Minibinder variants against ribosomal protein bL9 of Treponema pallidum

The target was bL9, a protein of the large ribosomal subunit of Treponema pallidum, and the binder was an 85-residue minibinder. Every structure and binding outcome described here was predicted by computation, and none was measured.

Target sequence: MKIILNQDVKILGEEGDVKEVAAGYFRNYLYPRNLAVPHNRFTVARFKQRQQDIEMRKSLKRQDAANLKARLEAQPVVIAMPAGTNGKLYGAVTSHTVAEQLACMGFEVERKRVEVPGLTLKCVGNYHVTIRLYEEICAVVPVTIKNQSEADSVSE

Starting binder sequence: SGEDRALEREADRLYRELVREYEEYGNVDPEEFPLLRGNYQIIMRDSRRLRREGRGMSRREYEALRQDIRDMRKQFISLVKRVLQ

Modelled complex:
Amino acid sequence: MKIILNQDVKILGEEGDVKEVAAGYFRNYLYPRNLAVPHNRFTVARFKQRQQDIEMRKSLKRQDAANLKARLEAQPVVIAMPAGTNGKLYGAVTSHTVAEQLACMGFEVERKRVEVPGLTLKCVGNYHVTIRLYEEICAVVPVTIKNQSEADSVSE
Amino acid sequence: SGEDRALEREADRLYRELVREYEEYGNVDPEEFPLLRGNYQIIMRDSRRLRREGRGMSRREYEALRQDIRDMRKQFISLVKRVLQ
């Protein structure tokens, strides 16, 4: 059935979004908790009246994402990994690896939002990793992968 | 009915995996898990109601509840697969 989200619901979408959900889930979980309302001419009209407030809340999310983008892009990420003399890593750098390094630097970024070129990085070098923040706002973060056997002077 | 049993088995398997990933490995967002657990609990409640009270329902009530359970299981499976991947 078609519903309108009355607030942000992480697995479904944002406030004001129109979604298709199972009727039993709506009636027994979403509606009693005021998470969603039925999509009809009356609820559509009420949400049109709220549209300015909804857009203002989205504008604040965009501002927060732009600020986080600036902070992420201002701080180079350095990852030390075990590698051979040819520069090939014994393992790989993944979105999980990058997300953990970002957490150590004080950035709370979900692993699923981190996009590593080619899904994994297998060699030392300089790369750019994309982090999806909100809507079309992304941070393009320079990431340097160094050989850990040279790393006692270059970690962080 | 065979498709309904297949949906039931898949939903139950995925719920066990979801719980394991949340409780044992911490791999499920604490804001997402209650939404999925609540969905599964409603599926189980309505499934028990259909088994216990189904003979006392009109044909229309029985089919409506059965279809509701089927739709909720399909949606639950889709949501859990997205969360676990």
């Amino acid at each position: 059935m078609k519903i309108i989200l009355n607030q942000d619901v992480k697995i479904l979408g944002e406030e004001g979004d129109v979604k298709e959900v199972a009727a039993g889930y709506f009636r027994n979980y979403l509606y009693p908790r005021n998470l969603a309302v039925p999509h009809n001419r009356f609820t559509v009209a009420r949400f049109k009246q709220r549209q300015q407030d909804i857009e203002m809340r989205k504008s604040l999310k965009r501002q927060d994402a732009a600020n986080l983008k600036a902070r992420l892009e201002a701080q180079p990420v350095v990852i030390a990994m075990p590698a051979g003399t040819n520069g090939k890593l014994y393992g790989a750098v993944t979105s999980h690896t990058v997300a953990e390094q970002l957490a150590c630097m004080g950035f709370e970024v979900e692993r699923k939002r981190v996009e590593v070129p080619g899904l994994t990085l297998k060699c030392v070098g300089n790369y750019h990793v994309t982090i999806r923040l909100y809507e079309e706002i992304c941070a393009v973060v320079p990431v340097t992968i160094k050989n850990q056997s040279e790393a006692d002077s270059v970690s962080e | 009915s065979g498709e309904d049993r297949a949906l039931e088995r898949e939903a139950d398997r995925l719920y066990r995996e979801l719980v394991r990933e949340y409780e044992e490995y911490g791999n499920v967002d604490p804001e997402e898990f209650p939404l999925l657990r609540g969905n599964y609990q409603i599926i189980m409640r309505d499934s028990r109601r259909l088994r216990r009270e189904g003979r006392g329902m009109s044909r229309r009530e029985y089919e409506a509840l059965r279809q509701d359970i089927r739709d909720m299981r399909k949606q639950f499976i889709s949501l859990v697969k997205r969360v676990l991947q």

The site on the target comprised a loop from D8 to L12, the stretch E20 to A22, and a helix bearing G24, Y25, R27, N28 and Y29, with L35 and E110 to K112 nearby. In the starting model, the binder's second helix lay against target I11, Y25, N28 and Y29, while its third helix crossed V21 to Y25. Binder D29, E32 and D68 formed salt bridges with target K10, K112 and R27, respectively. Each variant was made from the running best and compared with it.

1. With F76L engineered into the binder, the target was predicted to find it a tighter partner. Neither the phenylalanine nor the smaller leucine at this third-helix position made steady contact with the target. Elsewhere, binder E31 came to rest against target K10, and binder Q75 lost contact with target V21. These shifts did not clearly explain the gain, which may have come from how the binder's own helices fitted together. F76L was carried forward.

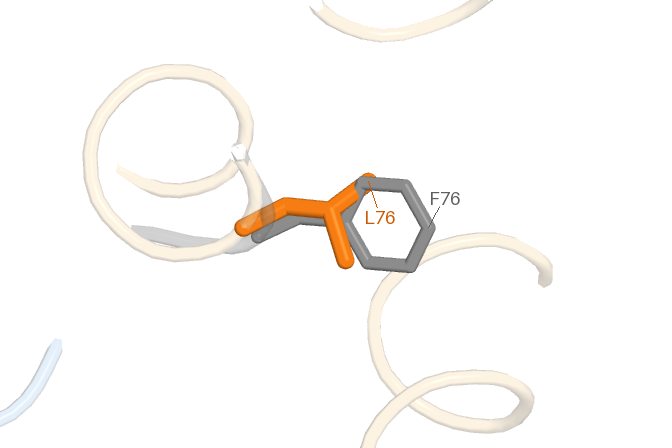
Close-up of F76L, with the old side chain gray and the new one orange; target residues, blue in the close-ups, lie too far away to be drawn here. These views use one predicted model apiece and draw its polar contacts as dashes; the description keeps to bonds found in a majority of the models.

2. N27D and P34E together made predicted binding stronger. Binder N27, in a loop, had hydrogen-bonded to target R111, and aspartate turned this into a salt bridge, a plausible benefit of placing a negative charge beside an arginine. In the second helix, P34 had made a backbone hydrogen bond to target Y29, whereas E34 only grazed that residue. Binder D29 also settled against target K10. Neither replacement could be credited alone, and both entered the running best.

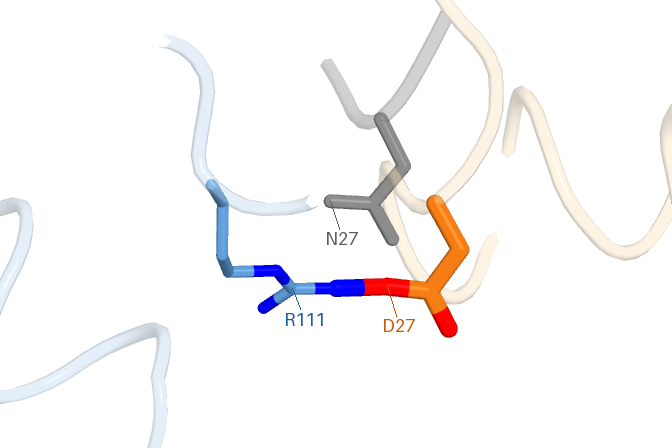
Close-up of N27D with target R111.

3. The thing to know about L35V with L79Q was that the pair greatly weakened the modelled interaction. Binder L35 had nestled among target V9, K10, I11 and Y29, with its backbone hydrogen-bonded to Y25, while binder L79 had lightly brushed I11. The variant could not be placed reliably on the target, so its contacts were unknown. The shorter valine may have underfilled this largely hydrophobic patch, though the polar glutamine could also have contributed. The pair was dropped.

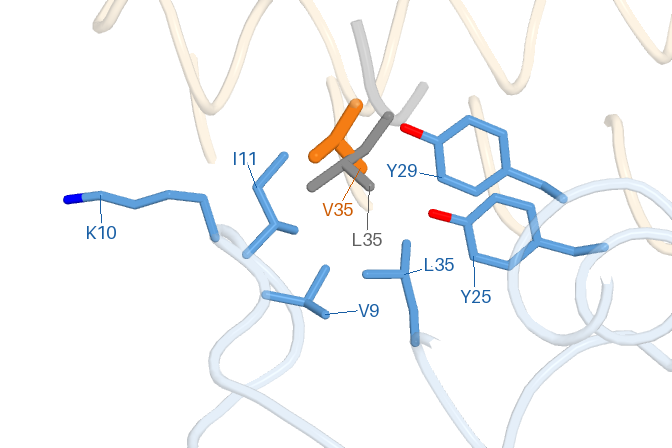
Close-up of L35V with target V9, K10, I11, Y25, Y29 and L35.

4. For the binder in complex with the target, L35Q with I42E was predicted to reduce affinity sharply. Again no dependable binding arrangement emerged. Binder L35 and I42 had both lain against target Y29, and I42 had also touched N28. A polar amide and a charged carboxylate probably made poor substitutes for hydrocarbon around that aromatic ring, since burying either costs favorable interactions with water. Neither was kept.

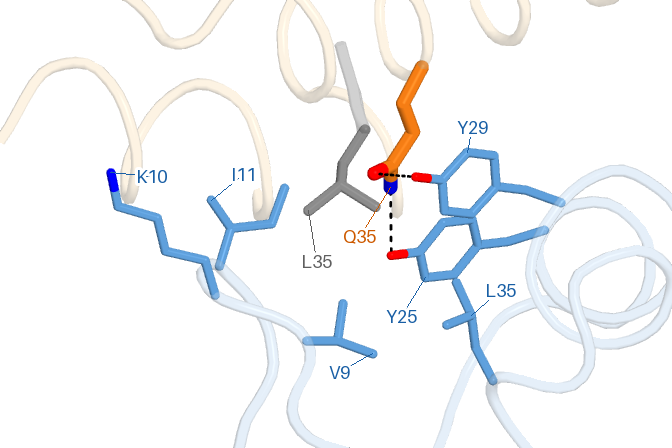
Close-up of L35Q with target V9, K10, I11, Y25, Y29 and L35.

5. Given R45I and Q75L, the binder was expected to be a much looser partner. Binder R45 had hydrogen-bonded to target N28, but isoleucine made no lasting contact. Binder Q75 had touched target A22 and hydrogen-bonded to its backbone, whereas leucine leaned on V21 and Y25. Binder D71 picked up contact with A22. The new packing apparently did not compensate for the lost hydrogen bonds, which neither hydrocarbon side chain could form. The running best was unchanged.

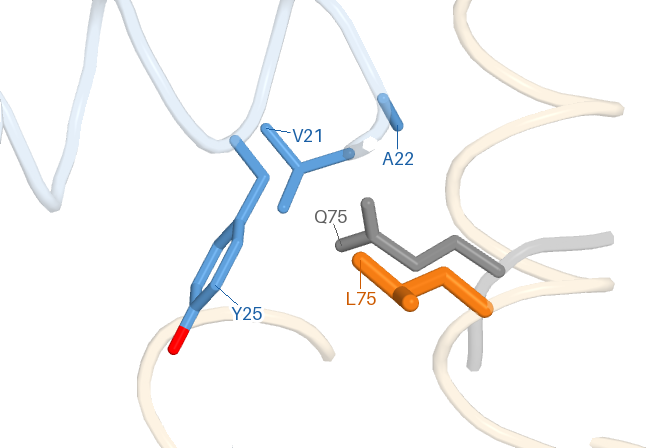
Close-up of Q75L with target V21, A22 and Y25.

6. G26S with R82Y made little difference to computed binding. Binder position 26, in a loop, had no steady contact as glycine or serine. R82, near the end of the third helix, had hydrogen-bonded to the backbone of target I11, and tyrosine gave this up without forming another contact. The bond therefore seemed dispensable here, unless the serine somehow offset its loss. The pair was not adopted.

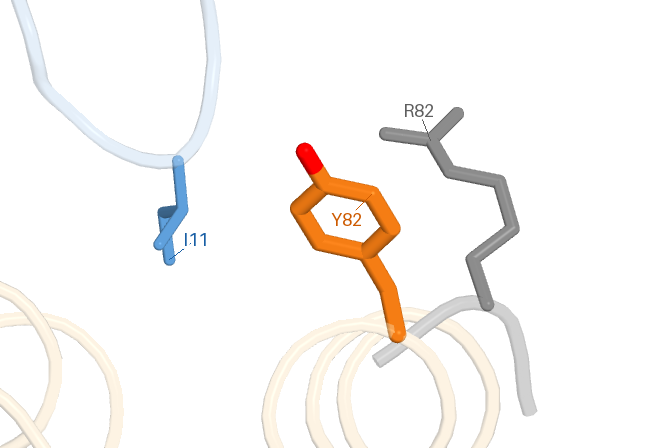
Close-up of R82Y with target I11.

7. L35I combined with R45E severely weakened the predicted interaction. Isoleucine still reached target I11 and Y29 but lost the leucine's contacts with V9 and K10 and its backbone bond to Y25. E45 did not keep the arginine's bond to target N28. The binder shifted on the target, with its M72 leaving A22 and Y25 and its Q75 no longer resting on A22. Isoleucine is as hydrophobic as leucine but branches closer to the backbone, so shape may have mattered, although R45E could also have caused the loss. Both were discarded.

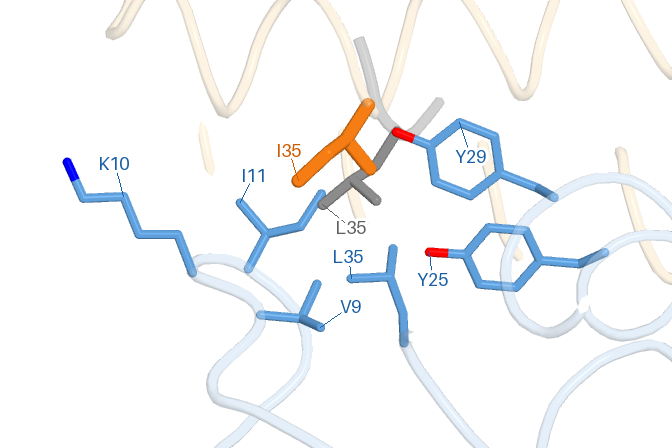
Close-up of L35I with target V9, K10, I11, Y25, Y29 and L35.

8. I42V was a strongly affinity-reducing change in the modelled complex. Binder I42 had spanned target N28 and Y29, while valine, one carbon smaller, reached only N28. Binder L35 also lost contact with Y29. In this background, the small trim appeared to loosen the packing around that tyrosine beyond the replaced position itself. The running best kept I42.

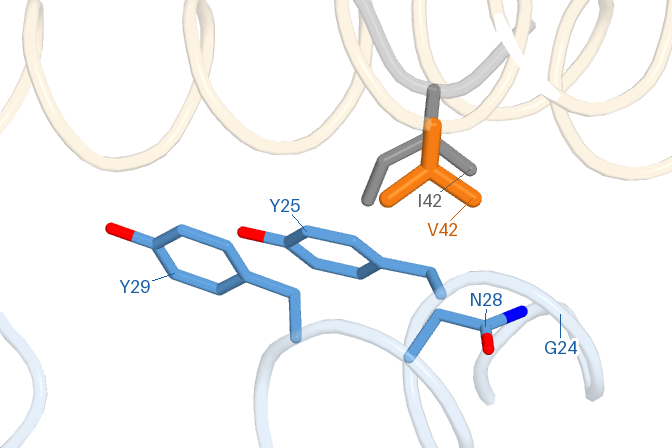
Close-up of I42V with target G24, Y25, N28 and Y29.

9. With E34M and R82A built in, the target was predicted to find the binder a looser partner. Methionine, like the glutamate before it, only skimmed target Y29, so its added hydrophobicity brought no evident packing. Alanine could not make the arginine's hydrogen bond to the target I11 backbone. Since variant 6 had lost that bond at no apparent cost, the contacts did not fully explain the decline. Neither replacement was retained.

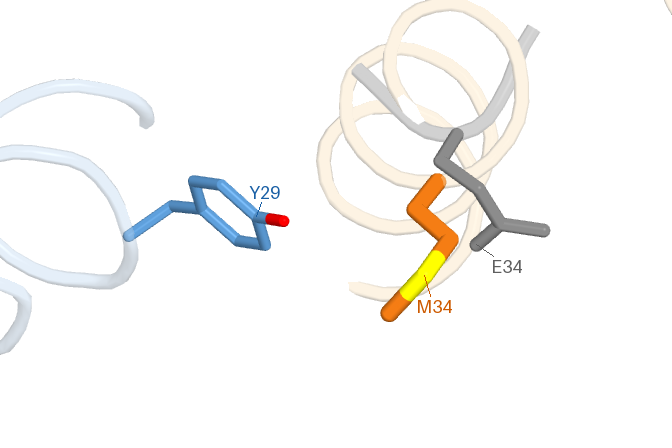
Close-up of E34M with target Y29.

10. N39L and R82Q made expected binding stronger. Binder position 39, in the second helix, lay against target Y25 before and after, and leucine plausibly offered the ring a better nonpolar surface than asparagine had. Q82 preserved the hydrogen bond to the target I11 backbone with a shorter, uncharged side chain. Binder Q75 regained target V21, while binder M72 lost Y25. Their separate contributions were unresolved, and both replacements joined the running best.

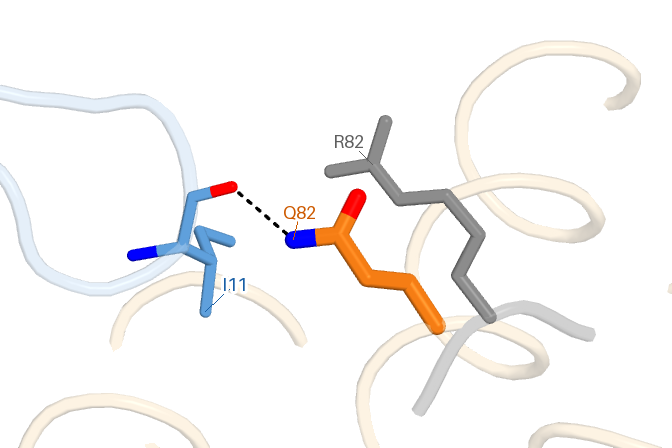
Close-up of R82Q with target I11.

11. The thing to know about E34Q with L39P was that it greatly weakened the computed interaction. Q34 gained a backbone hydrogen bond to target Y29. P39 still touched target Y25, and binder M72, Q75 and L79 closed in on that ring too. However, binder I42 lost Y29, R45 lost its bond to N28, and D29 no longer rested against K10. Proline lacks the backbone NH that a helix normally uses, so it may have distorted the second helix. The pair was set aside.

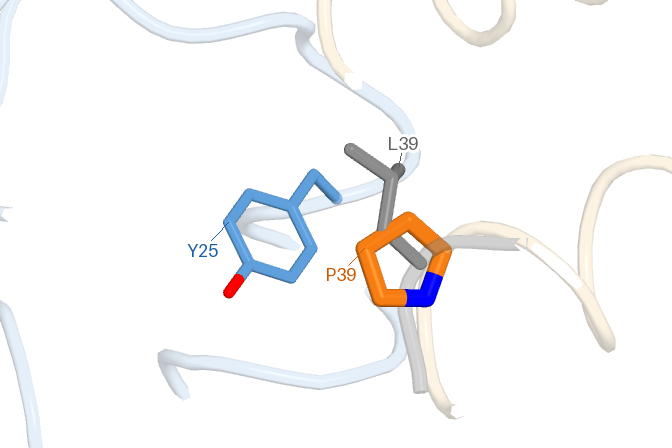
Close-up of L39P with target Y25.

12. For the complex, E34I with Q75D was predicted to be an affinity-reducing change. I34 gained a backbone hydrogen bond to target Y29, and D75 kept the glutamine's contacts with V21 and A22, including the backbone bond. Binder D71, M72 and V83 added contacts with target A22, Y25 and I11, respectively. The contacts thus did not explain the loss. One possibility was that aspartate placed an unwelcome negative charge near target E20. The running best stayed as it was.

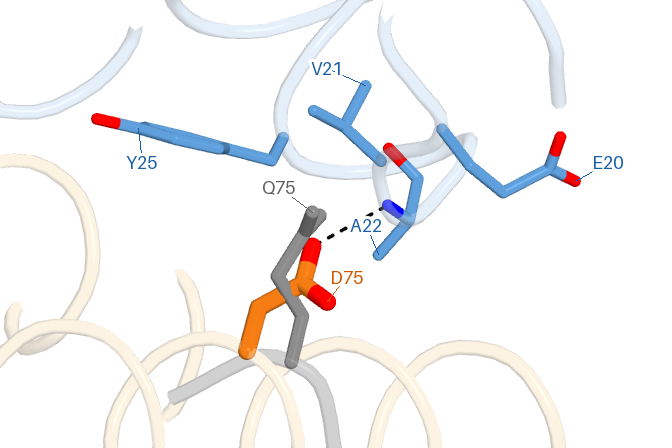
Close-up of Q75D with target E20, V21, A22 and Y25.

13. With D27E and I42V engineered in, the binder was expected to be an essentially unchanged partner. The longer glutamate maintained the salt bridge to target R111. Valine again kept target N28 and lost Y29, but unlike in variant 8, binder L35 held on to Y29. The cost of I42V therefore seemed to depend on context, and either D27E or the L39 and Q82 now present may have cushioned it. The pair was not carried forward.

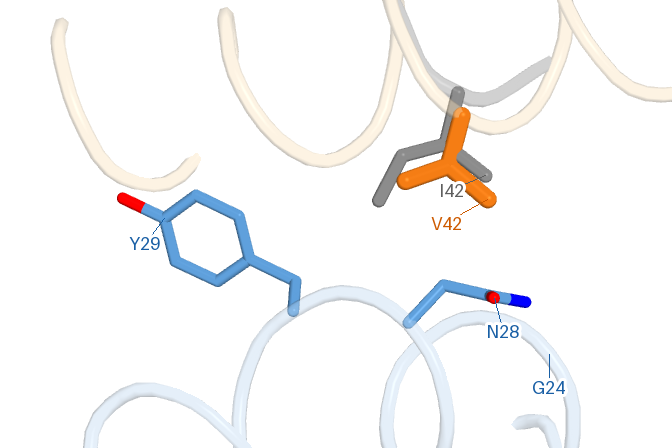
Close-up of I42V with target G24, N28 and Y29.

14. L39V made predicted binding far weaker. Valine still touched target Y25, and binder Q75 gained contact with that ring, but binder L35 lost its backbone bond to Y25 and M72 lost target A22. Valine is shorter than leucine and less suited to helices, and it may have changed how both helices sat around the tyrosine. Hydrophobicity alone was apparently not enough, and L39 was kept.

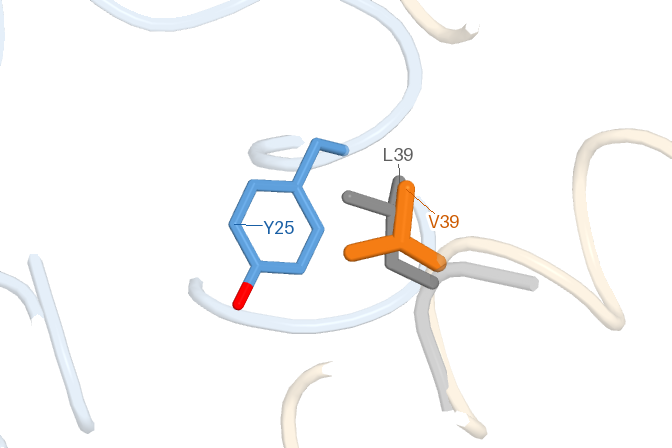
Close-up of L39V with target Y25.

15. E31W together with L35K drastically weakened the modelled interaction. Binder E31 had only glancing contact with target D8 and K10, while binder L35 had sat against V9, I11 and Y29. No trustworthy placement was found for the variant. Lysine would have brought a positive charge into a hydrophobic patch next to target K10, and the bulky tryptophan may have added crowding. Both were rejected.

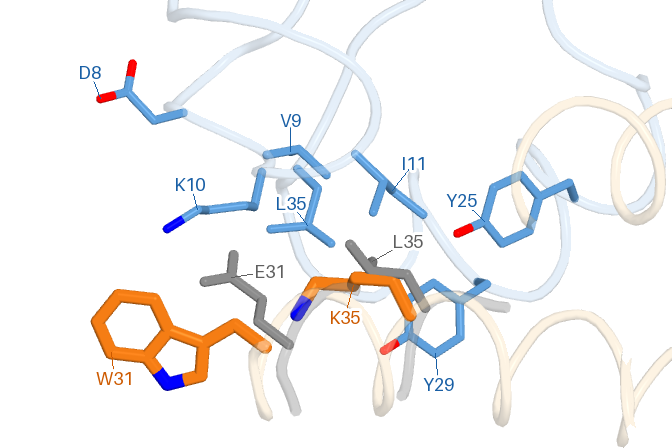
Close-up of L35K and E31W with target D8, V9, K10, I11, Y25, Y29 and L35.

The best design overall was variant 10, carrying N27D, P34E, N39L, F76L and R82Q. It was predicted to bind far better than the starting binder, and its interface was modelled with confidence.

Final binder sequence: SGEDRALEREADRLYRELVREYEEYGDVDPEEFELLRGLYQIIMRDSRRLRREGRGMSRREYEALRQDIRDMRKQLISLVKQVLQ

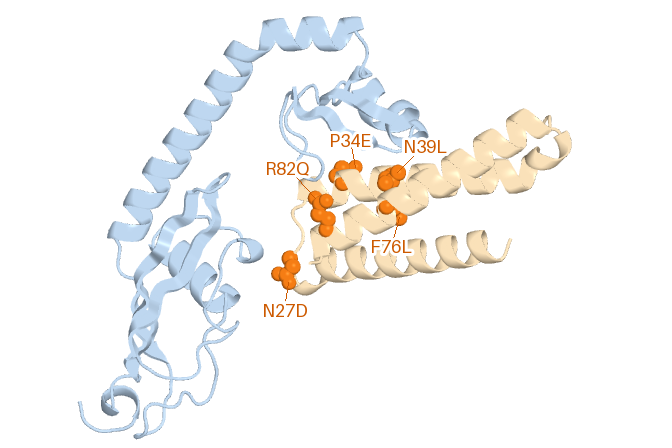
The whole final complex, with the target pale blue, the binder pale orange, and side chains that differ from the start as orange spheres.

The predictions favored a hydrophobic center on the binder's second helix: L35 against target V9, I11 and Y29, L36 against I11, L39 against Y25, and I42 against N28 and Y29. Every variant that replaced binder L35 fared far worse, although each carried a second replacement. Leucine was preferred to valine at 39, and isoleucine was the safer choice at 42. On the third helix, binder M72 covered target A22 and G24, L79 met L12, and leucine was favored over phenylalanine at 76 without direct contact.

Around this center, the models favored an acidic residue at binder position 27 for target R111, and retained the salt bridges from binder D29, E32 and D68 to target K10, K112 and R27. They also favored hydrogen-bonding side chains at binder R45 for target N28 and at Q75 for the A22 backbone, while the bond from Q82 to the I11 backbone seemed less essential. The changes to avoid, on these predictions, were polar or charged residues in the hydrophobic center, valine or isoleucine at 35, valine or proline at 39, and giving up R45 or Q75, with the caution that most were seen only in pairs.